# Reading the interface between a nanobody and MazF

The binder covers a patch of MazF, a bacterial toxin, where strands meet exposed loops and hydrophobic side chains lie among polar and charged ones. All structures and outcomes here come from computation, and none from experiment.

The target is: MTTYSFGDIVLIGFPHTSQSEMAKRPALVIYDSADNDLLLARITSQRYTSQSDYRIIDWQDAGLILESYIRLGKLATIEKKYVLRLLGRLQKQEQDKVLSILKDIVCGGH

The starting nanobody is: QVQLVETGGGLVQAGGSLRLSCAASGRTISNFLMAWFRQAPGTEREFVALIYSGGSTNYADSVKGRFVISRDNDKNMAYLQMNSLKSEDTAIYYCGASKIDVFLRNGRNDEDNYWGQGTQVTVSS

This is the structural model for those sequences.
């Protein structure tokens, strides 16, 4: 599959990176651009409580086995070829909450 | 290529203490997320505690204040100090290790998540 949707949870890998050999990172898909890139937000099991962090409620549907957090202040653009696999998907209710936080980040401050 | 072996399980009276050890081999775990999960018969595997490579920790509500997770990266070890044990803590305890900052529900063993074979903890009243 070469197209992703907002709310998809993916595993990103960087083969041959010198520092973090098989560095893999789970991420939330924010946007699938037409130029073969994805805009992603980092996911971690580490607890974060800032206004730009979202605690995943239904983490099993996201493909995880414990409470995890989306770091919406940690966005990155990554080429689709670095997607290793689809892990899961946020439920619609959680997608709506994530969109609200993203709106606040972009529109609510300076 | 990480092998995890748990030790330190056993029978203990309620109110007692026990310390579990998780020895890793094959690869250093200094950059790994380490965790303990537990499973009683007829239940799903339950999160207990985790510790990040940087040392920050998180606990299930049911064990918070009683259990302490720790790690010794020089010895390639993780530990779970269990105090004030209750009969509800009876379970097989599994050590887990992850390079990817999460544990995957459908992760591939030997690639994304690594698990030990478990050690039995039995808390008698």
């Amino acid at each position: 599959m070469t197209t992703y949707s907002f709310g998809d949870i993916v595993l990103i890998g960087f083969p041959h990176t010198s520092q973090s050999e098989m560095a893999k990172r789970p991420a939330l898909v924010i946007y699938d651009s037409a130029d073969n890139d994805l805009l992603l937000a980092r996911i971690t099991s580490q607890r974060y409580t800032s206004q730009s962090d979202y605690r995943i409620i239904d983490w099993q549907d996201a493909g995880l086995i414990l409470e995890s957090y989306i770091r919406l202040g940690k966005l990155a653009t990554i080429e689709k070829k670095y997607v290793l696999r689809l892990l899961g998907r946020l439920q619609k209710q959680e997608q709506d909450k994530v969109l609200s936080i993203l709106k606040d980040i972009v529109c609510g401050g300076h | 290529q990480v092998q995890l072996v748990e030790t330190g399980g056993g029978l203990v009276q309620a109110g007692g203490s026990l310390r579990l050890s998780c020895a890793a081999s094959g690869r250093t775990i200094s950059n790994f997320l380490m965790a303990w999960f537990r499973q009683a018969p007829g239940t799903e595997r339950e999160f207990v505690a985790l510790i990040y490579s940087g040392g920050s920790t998180n606990y299930a509500d049911s064990v918070k204040g009683r259990f302490v997770i720790s790690r010794d990266n020089d010895k390639n070890m993780a530990y779970l100090q269990m105090n004030s044990l209750k009969s509800e803590d009876t379970a097989i305890y599994y050590c887990g290790a992850s390079k990817i900052d999460v544990f995957l529900r459908n992760g591939r063993n030997d690639e994304d998540n690594y698990w030990g074979q478990g050690t039995q903890v039995t808390v008698s009243s």

Residues are numbered sequentially along each chain, not by an antibody scheme. Each mutant is compared with the parent, the best design up to that point. Swaps are always in the nanobody.

## CDR3 and the edge of CDR2

What happens when I100F, F103T and R105L arrive together? In CDR3, I100 rests on MazF's K24, F103 pairs backbones with its I65, and R105 lies along its Q60, G63, L64 and I65. The mutant scores below the parent and has no reliable modelled pose. Disturbed packing is a plausible cause, but no single swap can be blamed.

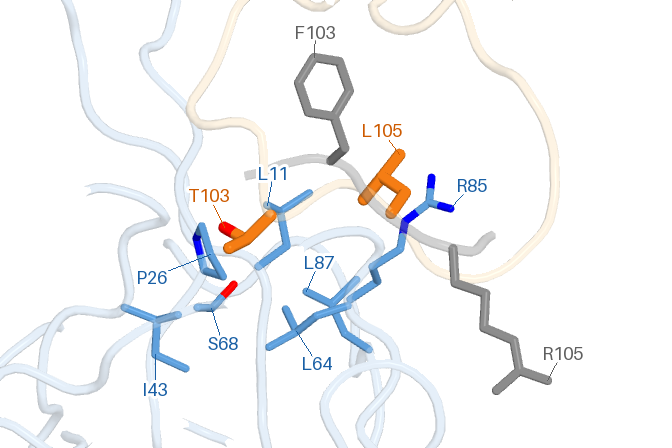
F103T and R105L near MazF's P26, L64 and L87, with old side chains gray, new ones orange and target residues blue. In every panel, a dashed line is a polar contact in that particular model; the text counts only contacts that most of the models share.

How does S56G fare in CDR2, where the serine only grazes MazF's Q46? It scores level with the parent, which stays. Glycine makes no lasting contact, suggesting that the serine contributes little here.

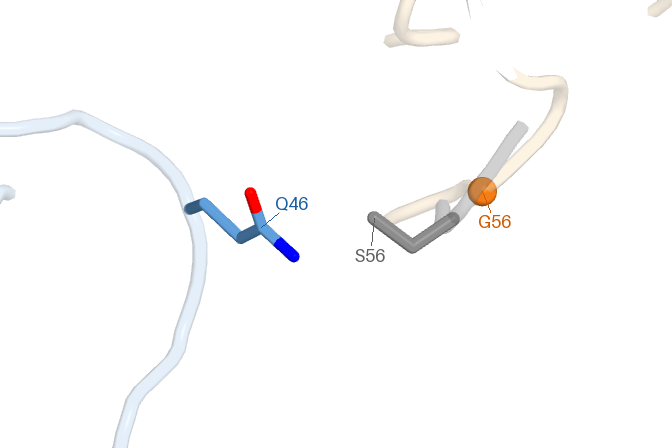
S56G beside MazF's Q46.

What does D112E do to a CDR3 aspartate that forms salt bridges with MazF's K24 and R85? This mutant is predicted to bind more tightly and becomes the parent. Glutamate keeps both bridges and also packs against K24, while the nanobody's D101 and L104 gain contacts with the target's T44 and L11. The extra methylene probably lets the acid reach the basic pair more comfortably.

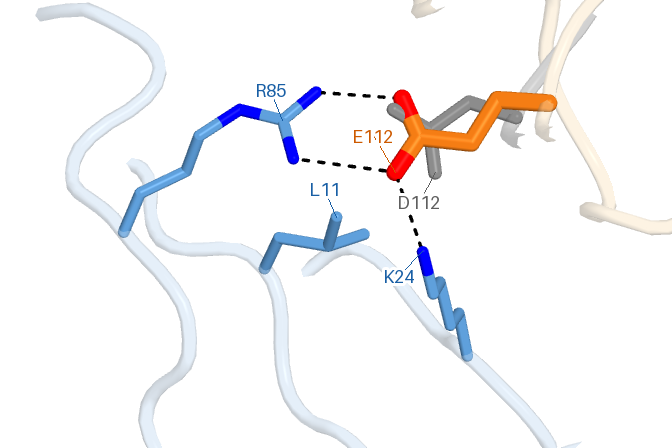
D112E with MazF's L11, K24 and R85.

Nearby, CDR3's R108 sits close to the like charges of MazF's K24 and R85, so what follows from R108D? The mutant is less likely to bind, by the model, and cannot be placed with confidence. The contacts do not explain this, though an aspartate might repel the nanobody's own acidic residues.

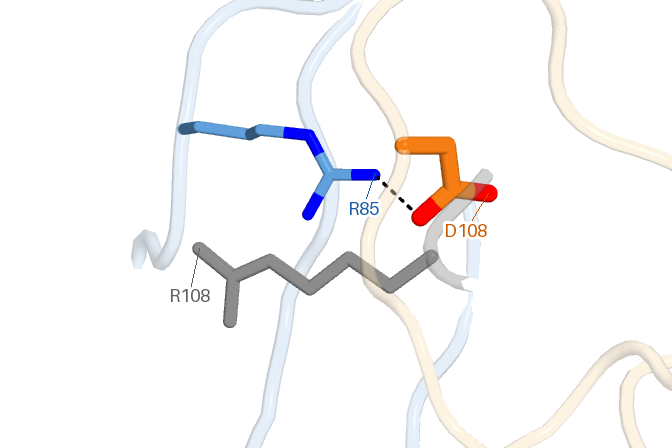
R108D near MazF's R85.

CDR3's D101 forms a salt bridge with MazF's R42, packs against T44 and hydrogen-bonds to S45. What is the effect of D101A? Predicted binding is weaker. Alanine retains the T44 contact and backbone pairing with S45, but loses the salt bridge and another bond to S45, and the nanobody's V102 slips off that serine. The carboxylate appears to help secure the loop.

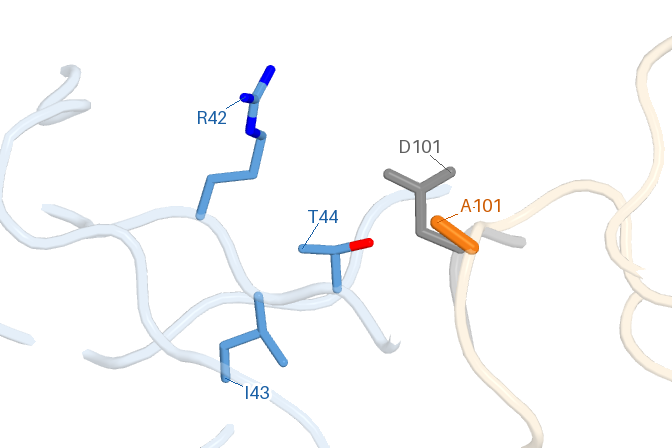
D101A with MazF's R42, I43 and T44.

## Around the target's Q46 and G63 loops

In CDR2, Y52 lies against MazF's S45 and Q46 and hydrogen-bonds to their backbone. Where does Y52D leave the design? It scores about the same, so the parent is kept. Aspartate merely brushes Q46, which suggests that the tyrosine's contacts bring little net benefit.

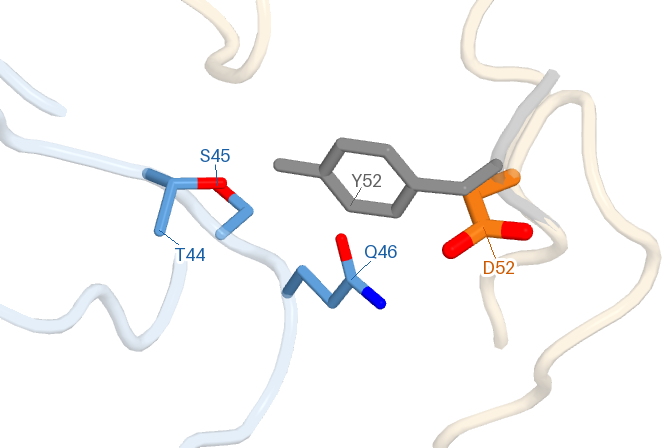
Y52D beside MazF's T44, S45 and Q46.

What about S56D, again at the serine that skims MazF's Q46? Predicted binding is essentially unchanged, and the swap is not kept. Aspartate does hydrogen-bond to Q46, but at an exposed edge such a bond may simply replace one with water.

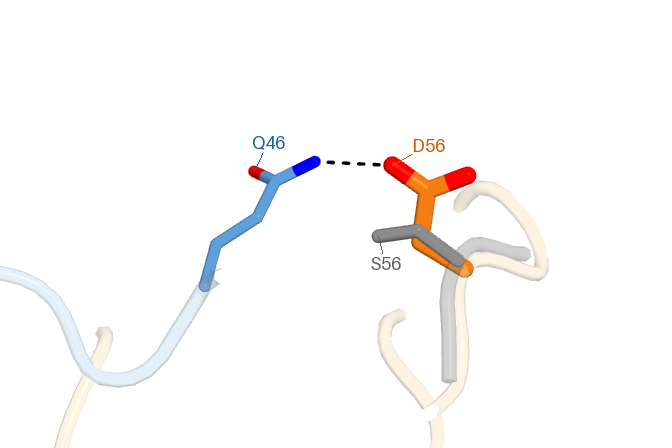
S56D next to MazF's Q46.

In this parent, R105 hydrogen-bonds to the backbone of MazF's Q60, pairs backbones with G63 and packs along G63, L64 and I65. How does R105E compare? It scores far below the parent, with no dependable pose. A carboxylate cannot donate a hydrogen bond to a backbone carbonyl, and it probably suits this partly hydrophobic surface poorly.

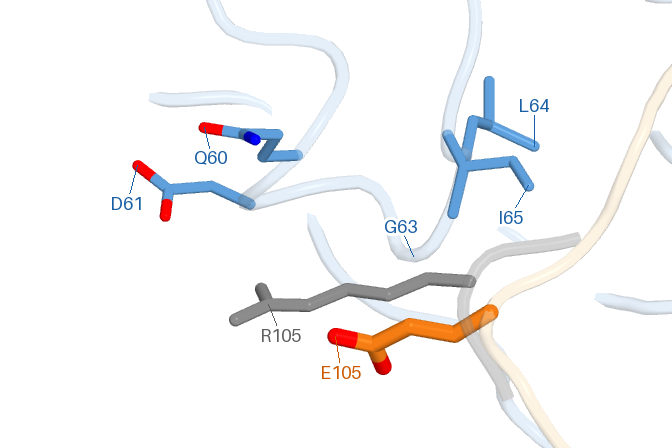
R105E by MazF's Q60, D61, G63, L64 and I65.

What comes of combining R27K, Y52G and R105I? CDR1's R27 forms a salt bridge with MazF's E21, Y52 covers its S45 and Q46, and R105 follows its G63 loop. The mutant is predicted to bind much more tightly and becomes the parent, with all three swaps.

K27 keeps the bridge, G52 hardly reaches the target, and I105 packs against Q60, G63, L64 and I65 with the backbone pairing intact. The nanobody's L50 shifts from the target's L66 to S45, and D101 trades one bond to S45 for one to Q46. Removing the ring may let the interface resettle, and isoleucine may suit the hydrophobic loop, but this mutant cannot separate those effects.

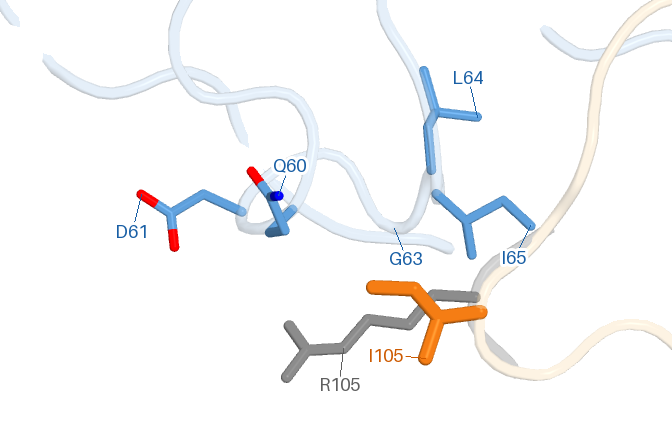
R105I with MazF's Q60, D61, G63, L64 and I65.

## The CDR3 tip and the base of CDR2

How do G52Q, L104G and N106A act together? G52 is at the fringe of MazF's Q46, L104 leans on its L87, and N106 makes a backbone hydrogen bond with its R85. By the model, the mutant is much less likely to bind, and its pose is uncertain. Lost leucine packing, a looser CDR3 or crowding at position 52 could each contribute.

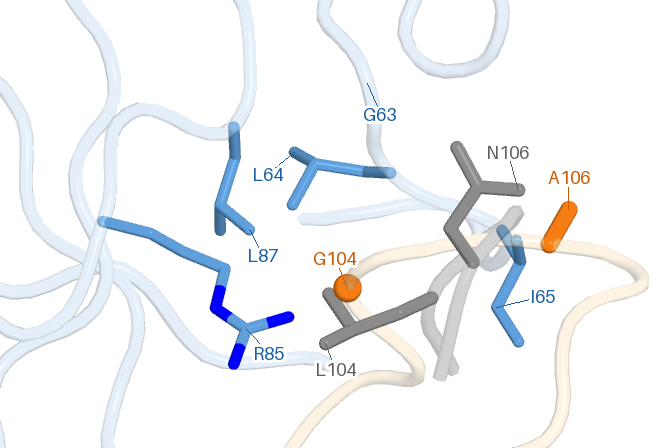
L104G and N106A near MazF's L64, I65, R85 and L87.

CDR2's L50 now rests against MazF's S45, so what does L50E change? The mutant scores far below the parent. Glutamate hydrogen-bonds to S45 and packs against it, but the nanobody's D101 loses its bond to the target's Q46. Partly burying a charge may cost more than the new bond repays.

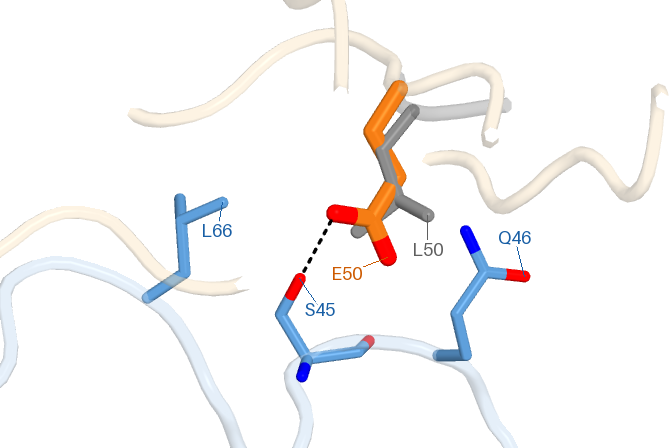
L50E with MazF's S45, Q46 and L66.

By now D101 bridges to MazF's R42, hydrogen-bonds to T44 and Q46, and pairs backbones with S45. What is the result of D101Y? Predicted binding is far weaker, and no convincing pose emerges. Like alanine, tyrosine lacks the carboxylate, and its ring probably crowds this polar site as well.

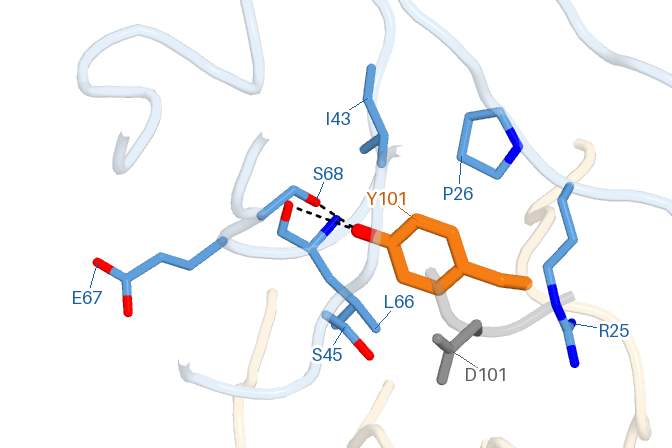
D101Y among MazF's P26, I43, S45, L66 and S68.

What if G52K, D101H and L104F are made at once? G52 is just within reach of MazF's Q46, D101 holds its polar network around T44, and L104 touches its L87. This mutant scores far below the parent and has no trustworthy pose. Losing the aspartate fits the earlier results at 101, although the other two swaps also add bulk and may share the blame.

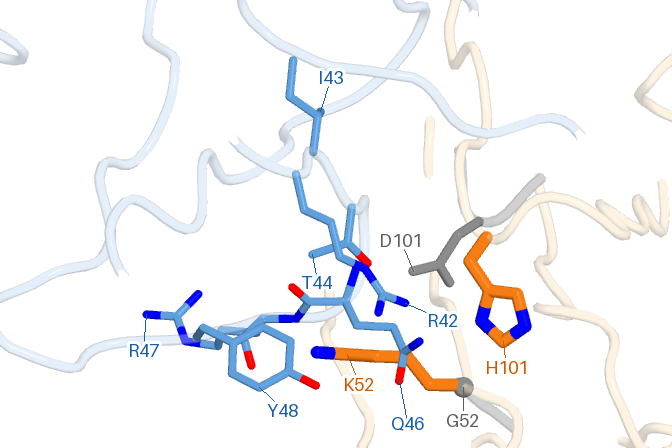
D101H and G52K, laid onto the parent's pose, near MazF's R42, T44, Q46 and R47.

How does the uncharged L50Q fare in place of the leucine against MazF's S45? It is much less likely to bind, by the model. Glutamine bonds to the S45 backbone, while the nanobody's D101 lets go of the target's Q46 and V102 leaves its I43. Since glutamate and glutamine both fall short, polarity seems to be the problem, beyond charge alone.

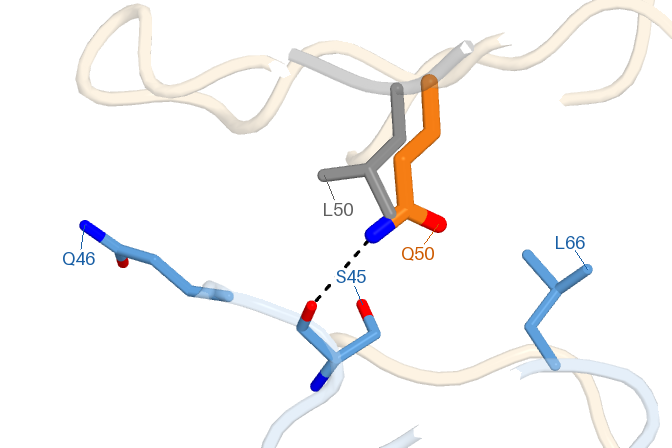
L50Q with MazF's S45, Q46 and L66.

Consider V102L, F103I and E112D. V102 nestles among MazF's P26, I43, T44 and L64, F103 lies on its I65, and E112 engages its K24 and R85. What do these conservative swaps do together? The mutant is predicted to bind far more weakly and finds no settled pose. E112D undoes an earlier gain, and the reshaped hydrophobic pair may fit poorly, but their shares are unknown.

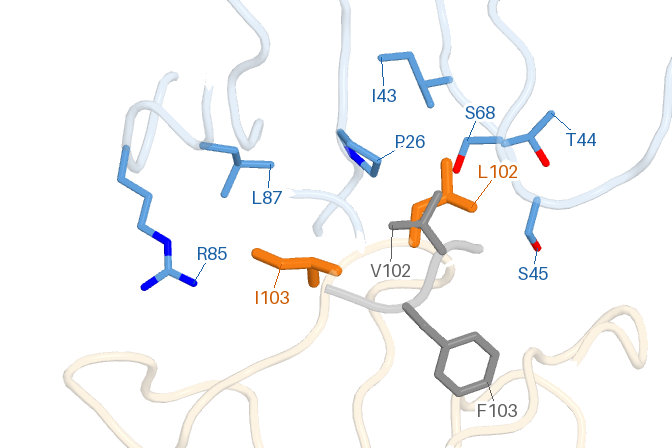
V102L and F103I near MazF's P26, I43, T44 and L87.

## CDR2 beside the target's Q46

CDR2's S53 makes only glancing contact with MazF's Q46. What does S53D bring? It scores above the parent and takes its place. Aspartate is just as marginal a neighbor of Q46, though the nanobody's F103 gains packing against the target's L66. Direct contacts do not explain the gain, which could reflect longer-range attraction to basic residues on the target.

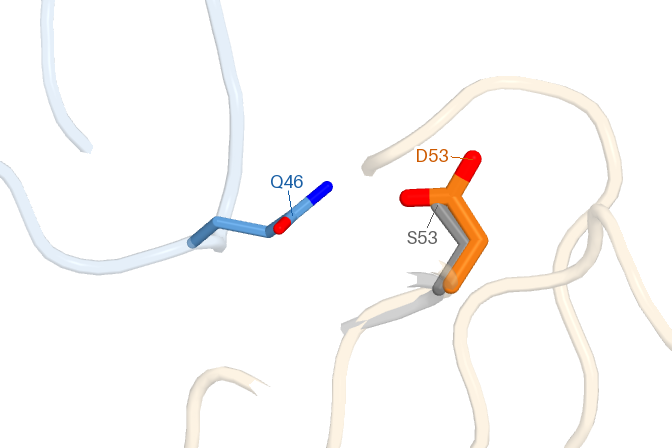
S53D beside MazF's Q46.

And what of G52Y, which returns the original tyrosine to a position now scarcely meeting MazF's Q46? The mutant scores far below the parent. Tyrosine regains its packing and backbone bonds at S45 and Q46, but the nanobody's D101 loses the target's Q46 and V102 loses its I43. The ring seems to compete with CDR3 for a good seat. Since Y52D was neutral earlier, the benefit may be specific to glycine or depend on the surrounding swaps.

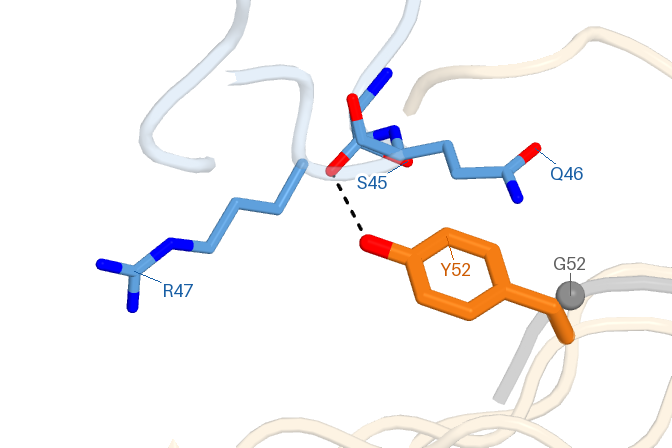
G52Y with MazF's S45, Q46 and R47.

## What MazF asks of a binder

The best design carries R27K, Y52G, S53D, R105I and D112E. It is predicted to bind much more tightly than the starting nanobody, with moderate confidence in the modelled interface.

Its sequence is: QVQLVETGGGLVQAGGSLRLSCAASGKTISNFLMAWFRQAPGTEREFVALIGDGGSTNYADSVKGRFVISRDNDKNMAYLQMNSLKSEDTAIYYCGASKIDVFLINGRNDEENYWGQGTQVTVSS

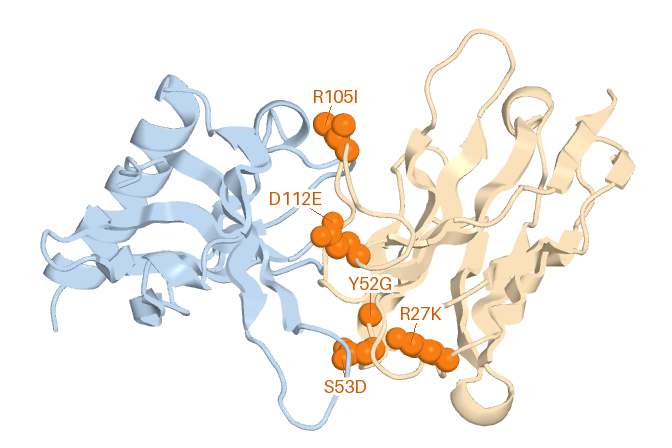
The final complex, with MazF pale blue, the nanobody pale orange and side chains that differ from the start as orange spheres.

The predictions favor an interface carried by CDR3. Aspartate at 101 bonds to the target's T44 to Q46 stretch, and glutamate at 112 meets its K24 and R85. Between them, hydrophobic V102, F103, L104 and I105 cover MazF's P26, I43, L64, I65, L66 and L87, with backbone pairing to G63 and I65. These four identities are less certain, since they were mostly varied in combination. Framework F37, F47 and W115 also cover the target's I65 and L66, and a basic residue at 27 meets its E21.

In CDR2, the predictions favor leucine at 50, glycine at 52 and aspartate at 53, while 56 is tolerant. They argue against polar residues at 50, restoring tyrosine at 52, giving up the acid at 101, and placing acids at 105 or 108. An added hydrogen bond is a poor guide here, especially when it comes with a shift in CDR3's contacts.